Replacement series for a nanobody against a DUF721 domain-containing protein

The target is a DUF721 domain-containing protein from Planctomycetota, and the binder is a nanobody; residues are numbered sequentially along each chain as shown.

Target sequence: MNRPSDPPKPRVQSIGSLVGQLISRRGYAQIAATDRFHEAIAAAVGKDLAAEVTVGKLNRGVLKVFAKDSVTIQELTFQKRSIIKQIGKQVPDAKISDIRFAVLTRS

Starting nanobody, the first incumbent: EVQLVESGGGLVQPGGSLRLSCAASGGTISGFSIGWFRQAPGKEREFVAAIRVSLGRTAYADSVKGRFTISADNSKNTAYLQMNSLKPEDTAVYYCAKASDDRPDDWGQGTLVTVSS

Predicted structure:
Amino acid sequence: MNRPSDPPKPRVQSIGSLVGQLISRRGYAQIAATDRFHEAIAAAVGKDLAAEVTVGKLNRGVLKVFAKDSVTIQELTFQKRSIIKQIGKQVPDAKISDIRFAVLTRS
Amino acid sequence: EVQLVESGGGLVQPGGSLRLSCAASGGTISGFSIGWFRQAPGKEREFVAAIRVSLGRTAYADSVKGRFTISADNSKNTAYLQMNSLKPEDTAVYYCAKASDDRPDDWGQGTLVTVSS
Repeated sequence: MNRPSDPPKPRVQSIGSLVGQLISRRGYAQIAATDRFHEAIAAAVGKDLAAEVTVGKLNRGVLKVFAKDSVTIQELTFQKRSIIKQIGKQVPDAKISDIRFAVLTRS
Repeated sequence: EVQLVESGGGLVQPGGSLRLSCAASGGTISGFSIGWFRQAPGKEREFVAAIRVSLGRTAYADSVKGRFTISADNSKNTAYLQMNSLKPEDTAVYYCAKASDDRPDDWGQGTLVTVSS
């Protein structure tokens, strides 16, 4: 575990902890990017509204974002430009250009 | 379908106040989020404020926070934008809108607010 930082194990880290190899380095990096997208959304629209959102995949500059119902999508849509701007500040390497909203289907 | 009509615009001096109304017909506002946008000549339309009517949850553009207040009155089926401490850069046509799915698509005709000495 060498390089790089990782908690592996227990190492020393944890795990966490869970460790991480990053069982898949692609999977681990995607989880970290998802968390940063969500933090940017919360900074743009507030924590209460952001708690109703699930970040999906980024594909060709378009981030998919799920919400629990269509009225929540309406709230998010009013602030789409602000969300895109905030993501550009906090996750500039994502090069986001648009967000598409959809209702999250449970289970 | 739901139609929105803005009113309350006018000429006001800097530092003054104005209240805009967004009256809805053809449906109740309690099922929607209502937003205010504005467009100055030669500029793109920009977000001002929004309210999720059933929850009272509000959002504001940074340029108007602390000066503008959005509210709704279900008994009058109307949303309001109280604008205080007005500045010349607030001069614009103000639009209210109901959003659906991915973007606002039901604009009113707008009401002109001019802030000038």

Every structure and every effect on binding reported here is computed by a model, and none has been measured in an experiment.

Step 1. Regarding the target, the P104I variant is predicted to be a better binder than the incumbent, by a plain margin. Position 104 lies in CDR3, where the binder's Pro104 rests against the target's Phe78. Ile104 keeps that contact and adds one with the target's Thr77. Nearby, the binder's Ala99 also reaches Thr77, and its Asp102 comes to lie against the target's Phe101. A plausible reason is that isoleucine offers a larger nonpolar surface to this patch. P104I is carried forward.

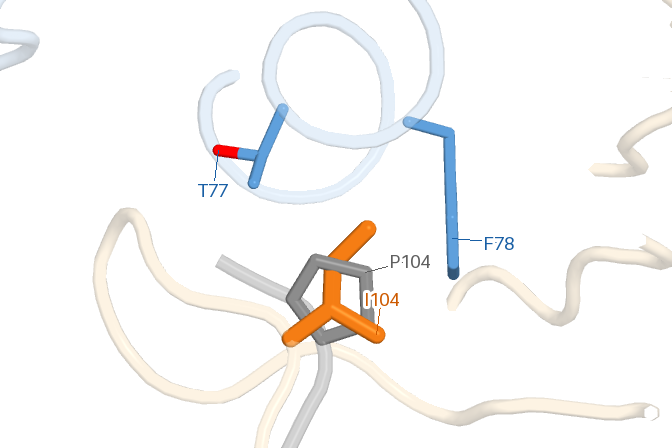
Close-up of P104I, with the old side chain in gray, the new one in orange and the target's Thr77 and Phe78 in blue. The close-ups each come from a single predicted structure, whose polar contacts are dashed; the description keeps to bonds found in a majority of the models.

Step 2. If S33F were made, predicted binding of this nanobody to the target would probably be badly compromised. Ser33, in CDR1, sits against the target's Gln74, Glu75 and Phe78, and its backbone hydrogen-bonds to Gln74. For the phenylalanine variant the model finds no placement it can trust, so any new contacts cannot be read. The likely problem is bulk, since phenylalanine is far larger than serine. The incumbent stays as it was, with Ser33.

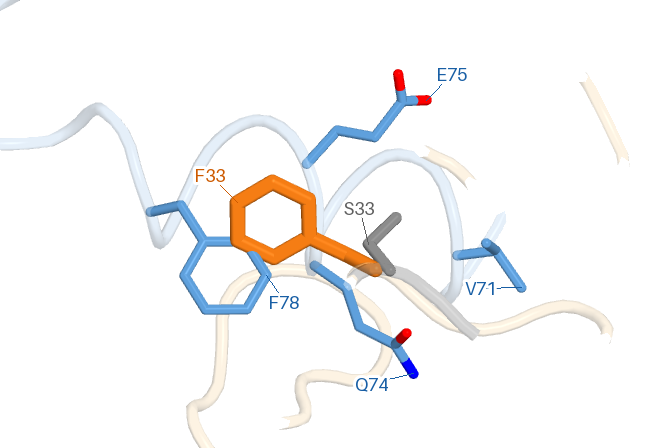
Close-up of S33F, laid onto the earlier design's pose, with the target's Val71, Gln74, Glu75 and Phe78.

Step 3. Swap in R52K + R57K and the nanobody ends up a much weaker binder by prediction. Both arginines are in CDR2 and face an acidic stretch of the target. Arg52 forms salt bridges with Asp69 and Glu75, hydrogen-bonds to Thr72 and lies along Val71; Arg57 forms salt bridges with Glu52 and Glu75 and touches Leu49. Lysine keeps the positive charge, yet the variant has no dependable modelled pose. Charge alone therefore seems insufficient, perhaps because arginine's larger polar head can engage several partners at once. The two replacements are not separated, and both arginines are retained.

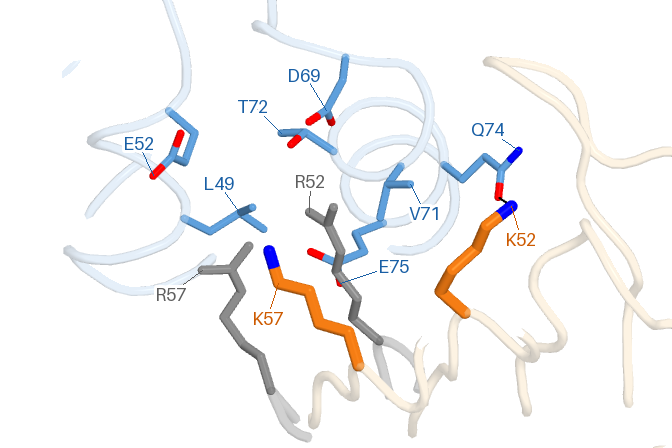
Close-up of R52K + R57K, with the target's Leu49, Glu52, Asp69, Val71, Thr72, Gln74 and Glu75.

Step 4. S33I: a much worse binder, according to the model. This step returns to Ser33 and its contacts with the target's Gln74, Glu75 and Phe78. Isoleucine is nonpolar like phenylalanine but lacks the aromatic ring, and again the complex cannot be placed with confidence. Aromaticity is thus not needed to explain the trouble; the extra bulk over serine is the simpler inference. Ser33 remains in the incumbent.

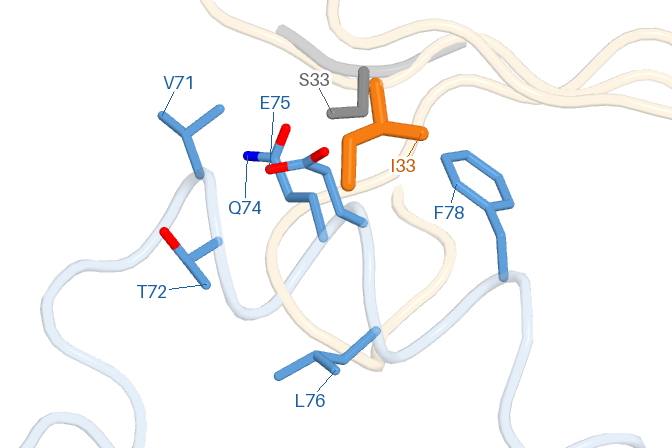
Close-up of S33I, laid onto the earlier design's pose, with the target's Val71, Thr72, Gln74, Glu75, Leu76 and Phe78.

Step 5. S33F + D102N, and the predicted consequence for complex formation with the target: a large loss. The new element is in CDR3, where the side chain of Asp102 hydrogen-bonds to the backbone of the target's Phe101 and also rests against that residue. Asparagine is similar in size but uncharged. No reliable pose emerges, and because S33F does comparable damage alone, this pair says little about D102N itself. Neither replacement is kept.

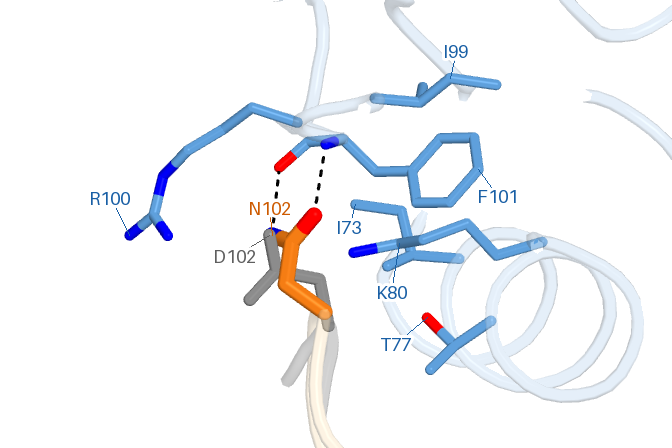
Close-up of D102N, with the target's Ile73, Thr77, Lys80, Ile99, Arg100 and Phe101.

Step 6. Regarding the target, the A59Y variant is predicted to be a much worse binder than the incumbent. Ala59, in CDR2, makes only a glancing contact with the target's Gln79. Tyrosine could in principle add both aromatic surface and a polar group, but the model does not commit to a pose that shows either. A large side chain probably fits poorly where a small one sits at the margin of the contact. Ala59 stays.

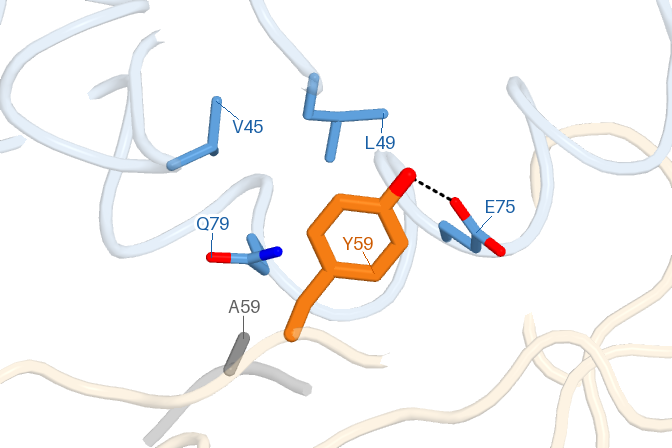
Close-up of A59Y, with the target's Val45, Leu49, Glu75 and Gln79.

Step 7. If G35R were made, predicted binding to the target would probably be severely compromised. Gly35, in CDR1, has no side chain and only grazes the target's Phe78. Arginine brings length and positive charge, and although acidic Glu75 is part of the same target surface, no trustworthy pose shows the two pairing. The added size is the likeliest obstacle. The incumbent keeps Gly35.

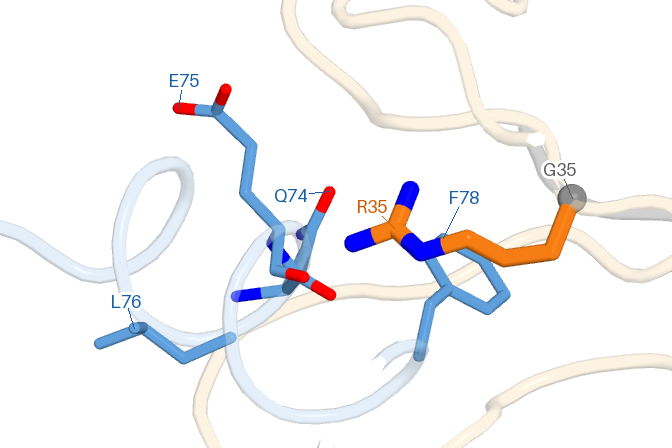
Close-up of G35R, laid onto the earlier design's pose, with the target's Gln74, Glu75, Leu76 and Phe78.

Step 8. Swap in S33L and the nanobody ends up a far weaker binder in the model's ranking. Ser33 still holds its backbone hydrogen bond to the target's Gln74 and its contacts with Gln74, Glu75 and Phe78. Leucine, another bulky nonpolar side chain, leaves the model without a credible arrangement. Together with the phenylalanine and isoleucine variants, this suggests that a large hydrophobic group is poorly accommodated here, even beside Phe78. Ser33 is retained.

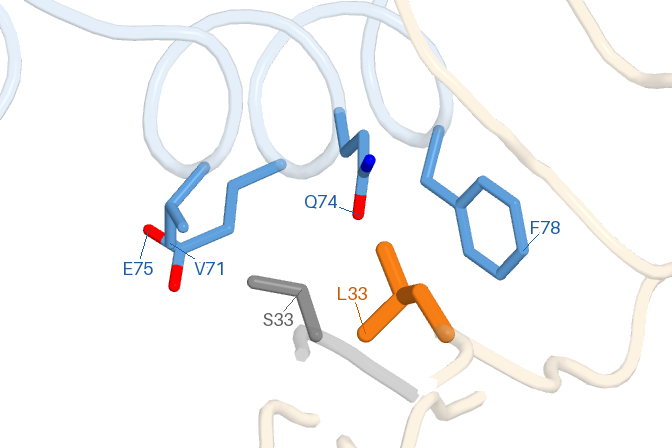
Close-up of S33L, with the target's Val71, Gln74, Glu75 and Phe78.

Step 9. D101G: a better binder by prediction, and plainly so. Asp101, in CDR3, lies at the fringe of the contact, brushing the target's Ile73 and Thr77. Gly101 brushes the same two residues and Gln74 as well. The replacement removes both a negative charge and a side chain, but so small a change in contacts does not explain the gain. D101G joins P104I in the new incumbent.

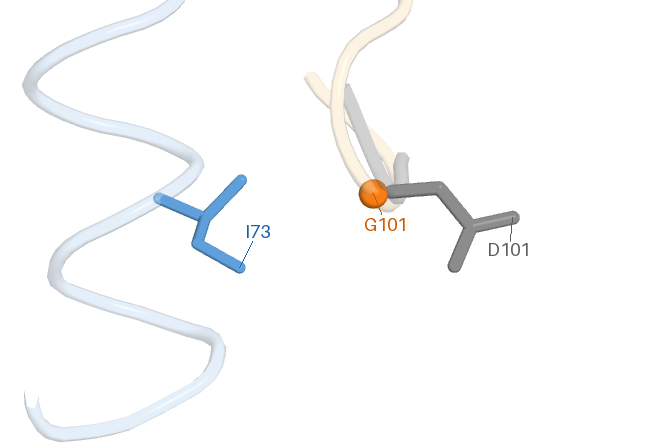
Close-up of D101G, with the target's Ile73.

Step 10. G35T, and its predicted consequence for complex formation with the target: a large loss. Gly35 again makes only slight contact with the target's Phe78. Threonine is much smaller than arginine and carries no charge, yet it too yields no pose worth trusting. This points toward size rather than charge, with even a modest side chain apparently too much. Gly35 stays in place.

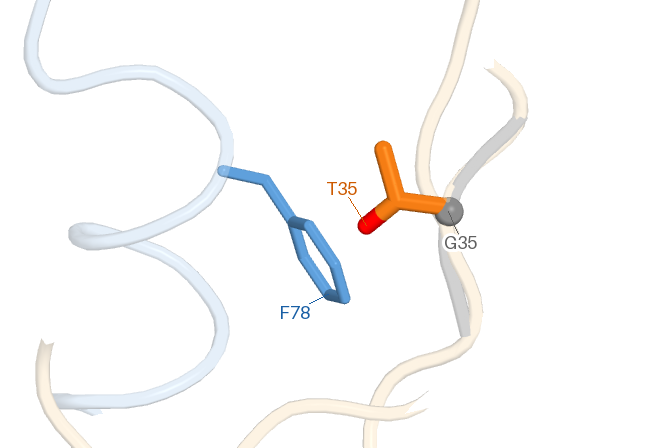
Close-up of G35T, laid onto the earlier design's pose, with the target's Phe78.

Step 11. Regarding the target, the G101N + D102P variant is predicted to be a far worse binder than the incumbent. In CDR3, Gly101 lightly touches the target's Ile73, Gln74 and Thr77. Its neighbor Asp102 does more: it forms a salt bridge with Arg100, and its side chain hydrogen-bonds to the backbone of Phe101. Proline has no charge with which to replace that salt bridge, which may contribute to the loss. With no firm pose and two simultaneous replacements, the blame cannot be divided. Gly101 and Asp102 remain.

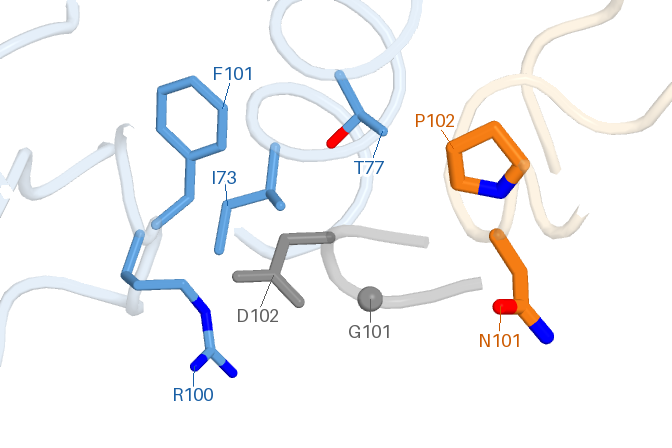
Close-up of G101N + D102P, laid onto the earlier design's pose, with the target's Ile73, Thr77, Arg100 and Phe101.

Step 12. If G35K were made, predicted binding to the target would probably be greatly compromised. The starting point is once more Gly35 at the edge of the target's Phe78. Lysine is long and positively charged, and the model again fails to place the complex convincingly. The result matches those for arginine and threonine, so the shared feature, a side chain where glycine has none, is the best available inference. The incumbent is unchanged.

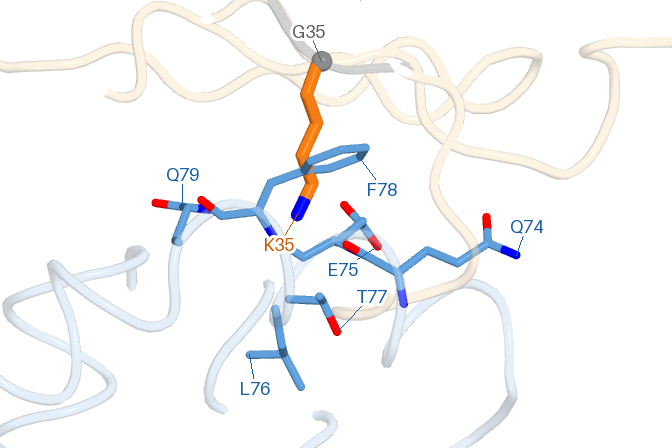
Close-up of G35K, laid onto the earlier design's pose, with the target's Gln74, Glu75, Leu76, Thr77, Phe78 and Gln79.

Step 13. Swap in S33F + I34L and the nanobody ends up a much weaker binder by prediction. This time the contacts can be read. Phe33 keeps the backbone hydrogen bond to the target's Gln74 and the contacts with Gln74, Glu75 and Phe78, and gains Val71. Residue 34 grazes Phe78 before and after, while the binder's Ala97 newly meets Phe78. Against this, Arg52 loses its salt bridges with Glu52 and Asp69 and its hydrogen bond to Thr72. The extra nonpolar contact seems not to repay those polar losses. Neither replacement is adopted.

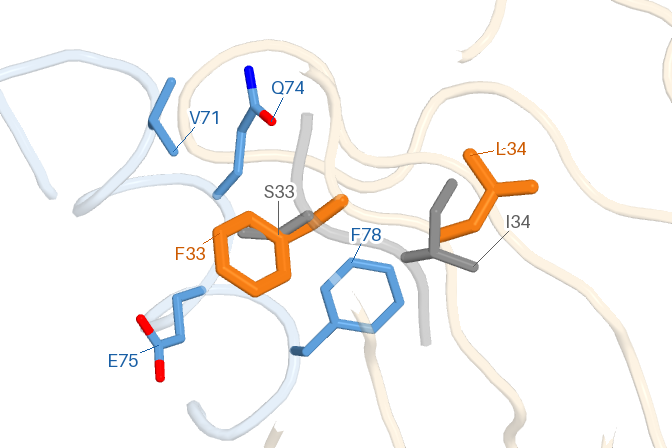
Close-up of S33F + I34L, with the target's Val71, Gln74, Glu75 and Phe78.

Step 14. G35S + R57W: a much worse binder, as modelled. Gly35 only skims the target's Phe78, whereas Arg57 forms salt bridges with Glu52 and Glu75 and lies against Leu49. Tryptophan could offer aromatic surface to Leu49 but has no positive charge for the two glutamates, a likely handicap. No dependable pose is available, and the share owed to G35S is unknown. Both original residues are kept.

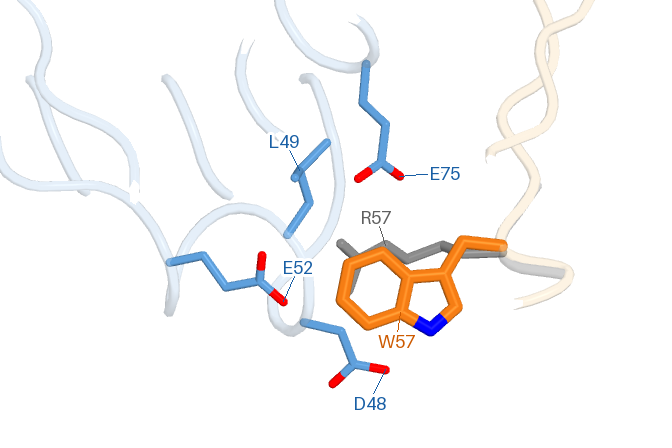
Close-up of R57W, laid onto the earlier design's pose, with the target's Asp48, Leu49, Glu52 and Glu75.

Step 15. S33P + L55V, and the predicted consequence for complex formation with the target: a large gain. Pro33 gives up the backbone hydrogen bond to the target's Gln74 but still covers Gln74, Glu75 and Phe78, and adds Val71. Position 55, in CDR2, has no steady target contact with either leucine or valine. Elsewhere, Arg52 loses its salt bridge with Asp69, and Ala99 its contact with Phe78. Proline is nonpolar yet compact, which may suit this site, but the contacts do not account for so large a gain, nor do they show which replacement matters. Both enter the new incumbent.

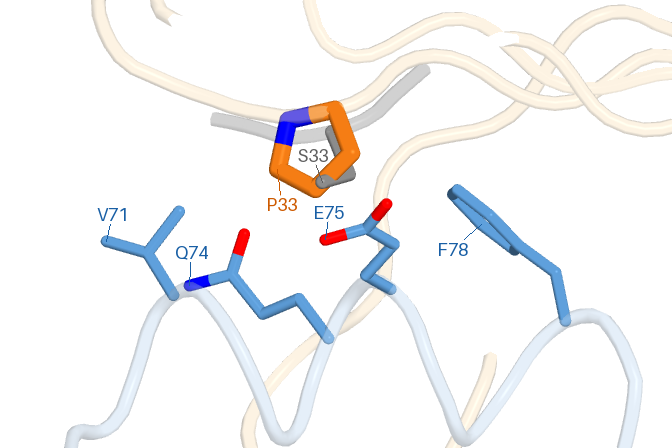
Close-up of S33P, with the target's Val71, Gln74, Glu75 and Phe78.

Step 16. Regarding the target, the P33G + R57F variant is predicted to be a far worse binder than the incumbent. Pro33 lies against Val71, Gln74, Glu75 and Phe78; Arg57 holds its salt bridges with Glu52 and Glu75 and its contact with Leu49. Glycine removes the nonpolar side chain at 33, and phenylalanine removes the charge at 57. Either could plausibly hurt, but the model gives no reliable pose and the pair is not separated. The incumbent from step 15 stands.

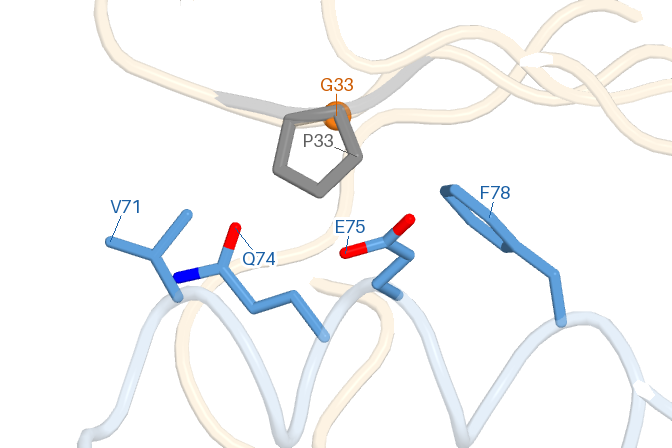
Close-up of P33G, laid onto the earlier design's pose, with the target's Val71, Gln74, Glu75 and Phe78.

The best predicted design of the series therefore carries S33P, L55V, D101G and P104I, and is ranked far above the starting nanobody.

Final nanobody: EVQLVESGGGLVQPGGSLRLSCAASGGTISGFPIGWFRQAPGKEREFVAAIRVSVGRTAYADSVKGRFTISADNSKNTAYLQMNSLKPEDTAVYYCAKASGDRIDDWGQGTLVTVSS

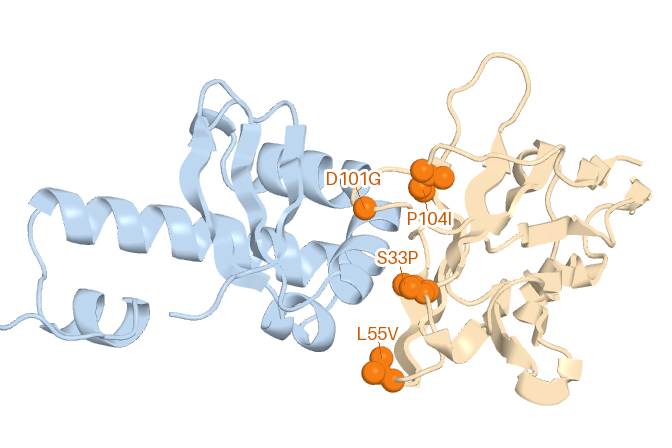
The whole final complex, with the target in pale blue, the nanobody in pale orange and the side chains that differ from the start as orange spheres.

What this target wants from a binder

The predictions favor a binder that joins a nonpolar center to charged flanks. Around the target's Phe78, the final model gathers the binder's Pro33, Phe37, Phe47, Ala50 and Ile104. Isoleucine at 104 is supported by a replacement made alone; Phe37, Phe47 and Ala50 were never varied.

On the acidic side, Arg52 and Arg57 face the target's Glu52 and Glu75. The predictions favor keeping arginine at both, since lysine at the two together fares far worse, as does an aromatic residue at 57, though always alongside another replacement. On the basic side, Glu44 pairs with Arg81 and Asp102 with Arg100. Asp102 looks worth keeping, but it was never tested alone.

Position 35 should stay glycine: arginine, threonine and lysine each bring a large predicted loss. Position 59 favors alanine over tyrosine. Position 33 disfavors phenylalanine, isoleucine and leucine; proline is promising there, although its gain came together with L55V. Glycine at 101 is favored over aspartate, for reasons the contacts leave open. Above all, the predictions advise against adding bulk at 33, 35 or 59 merely to gain surface, and against giving up the arginines that meet the target's acidic residues.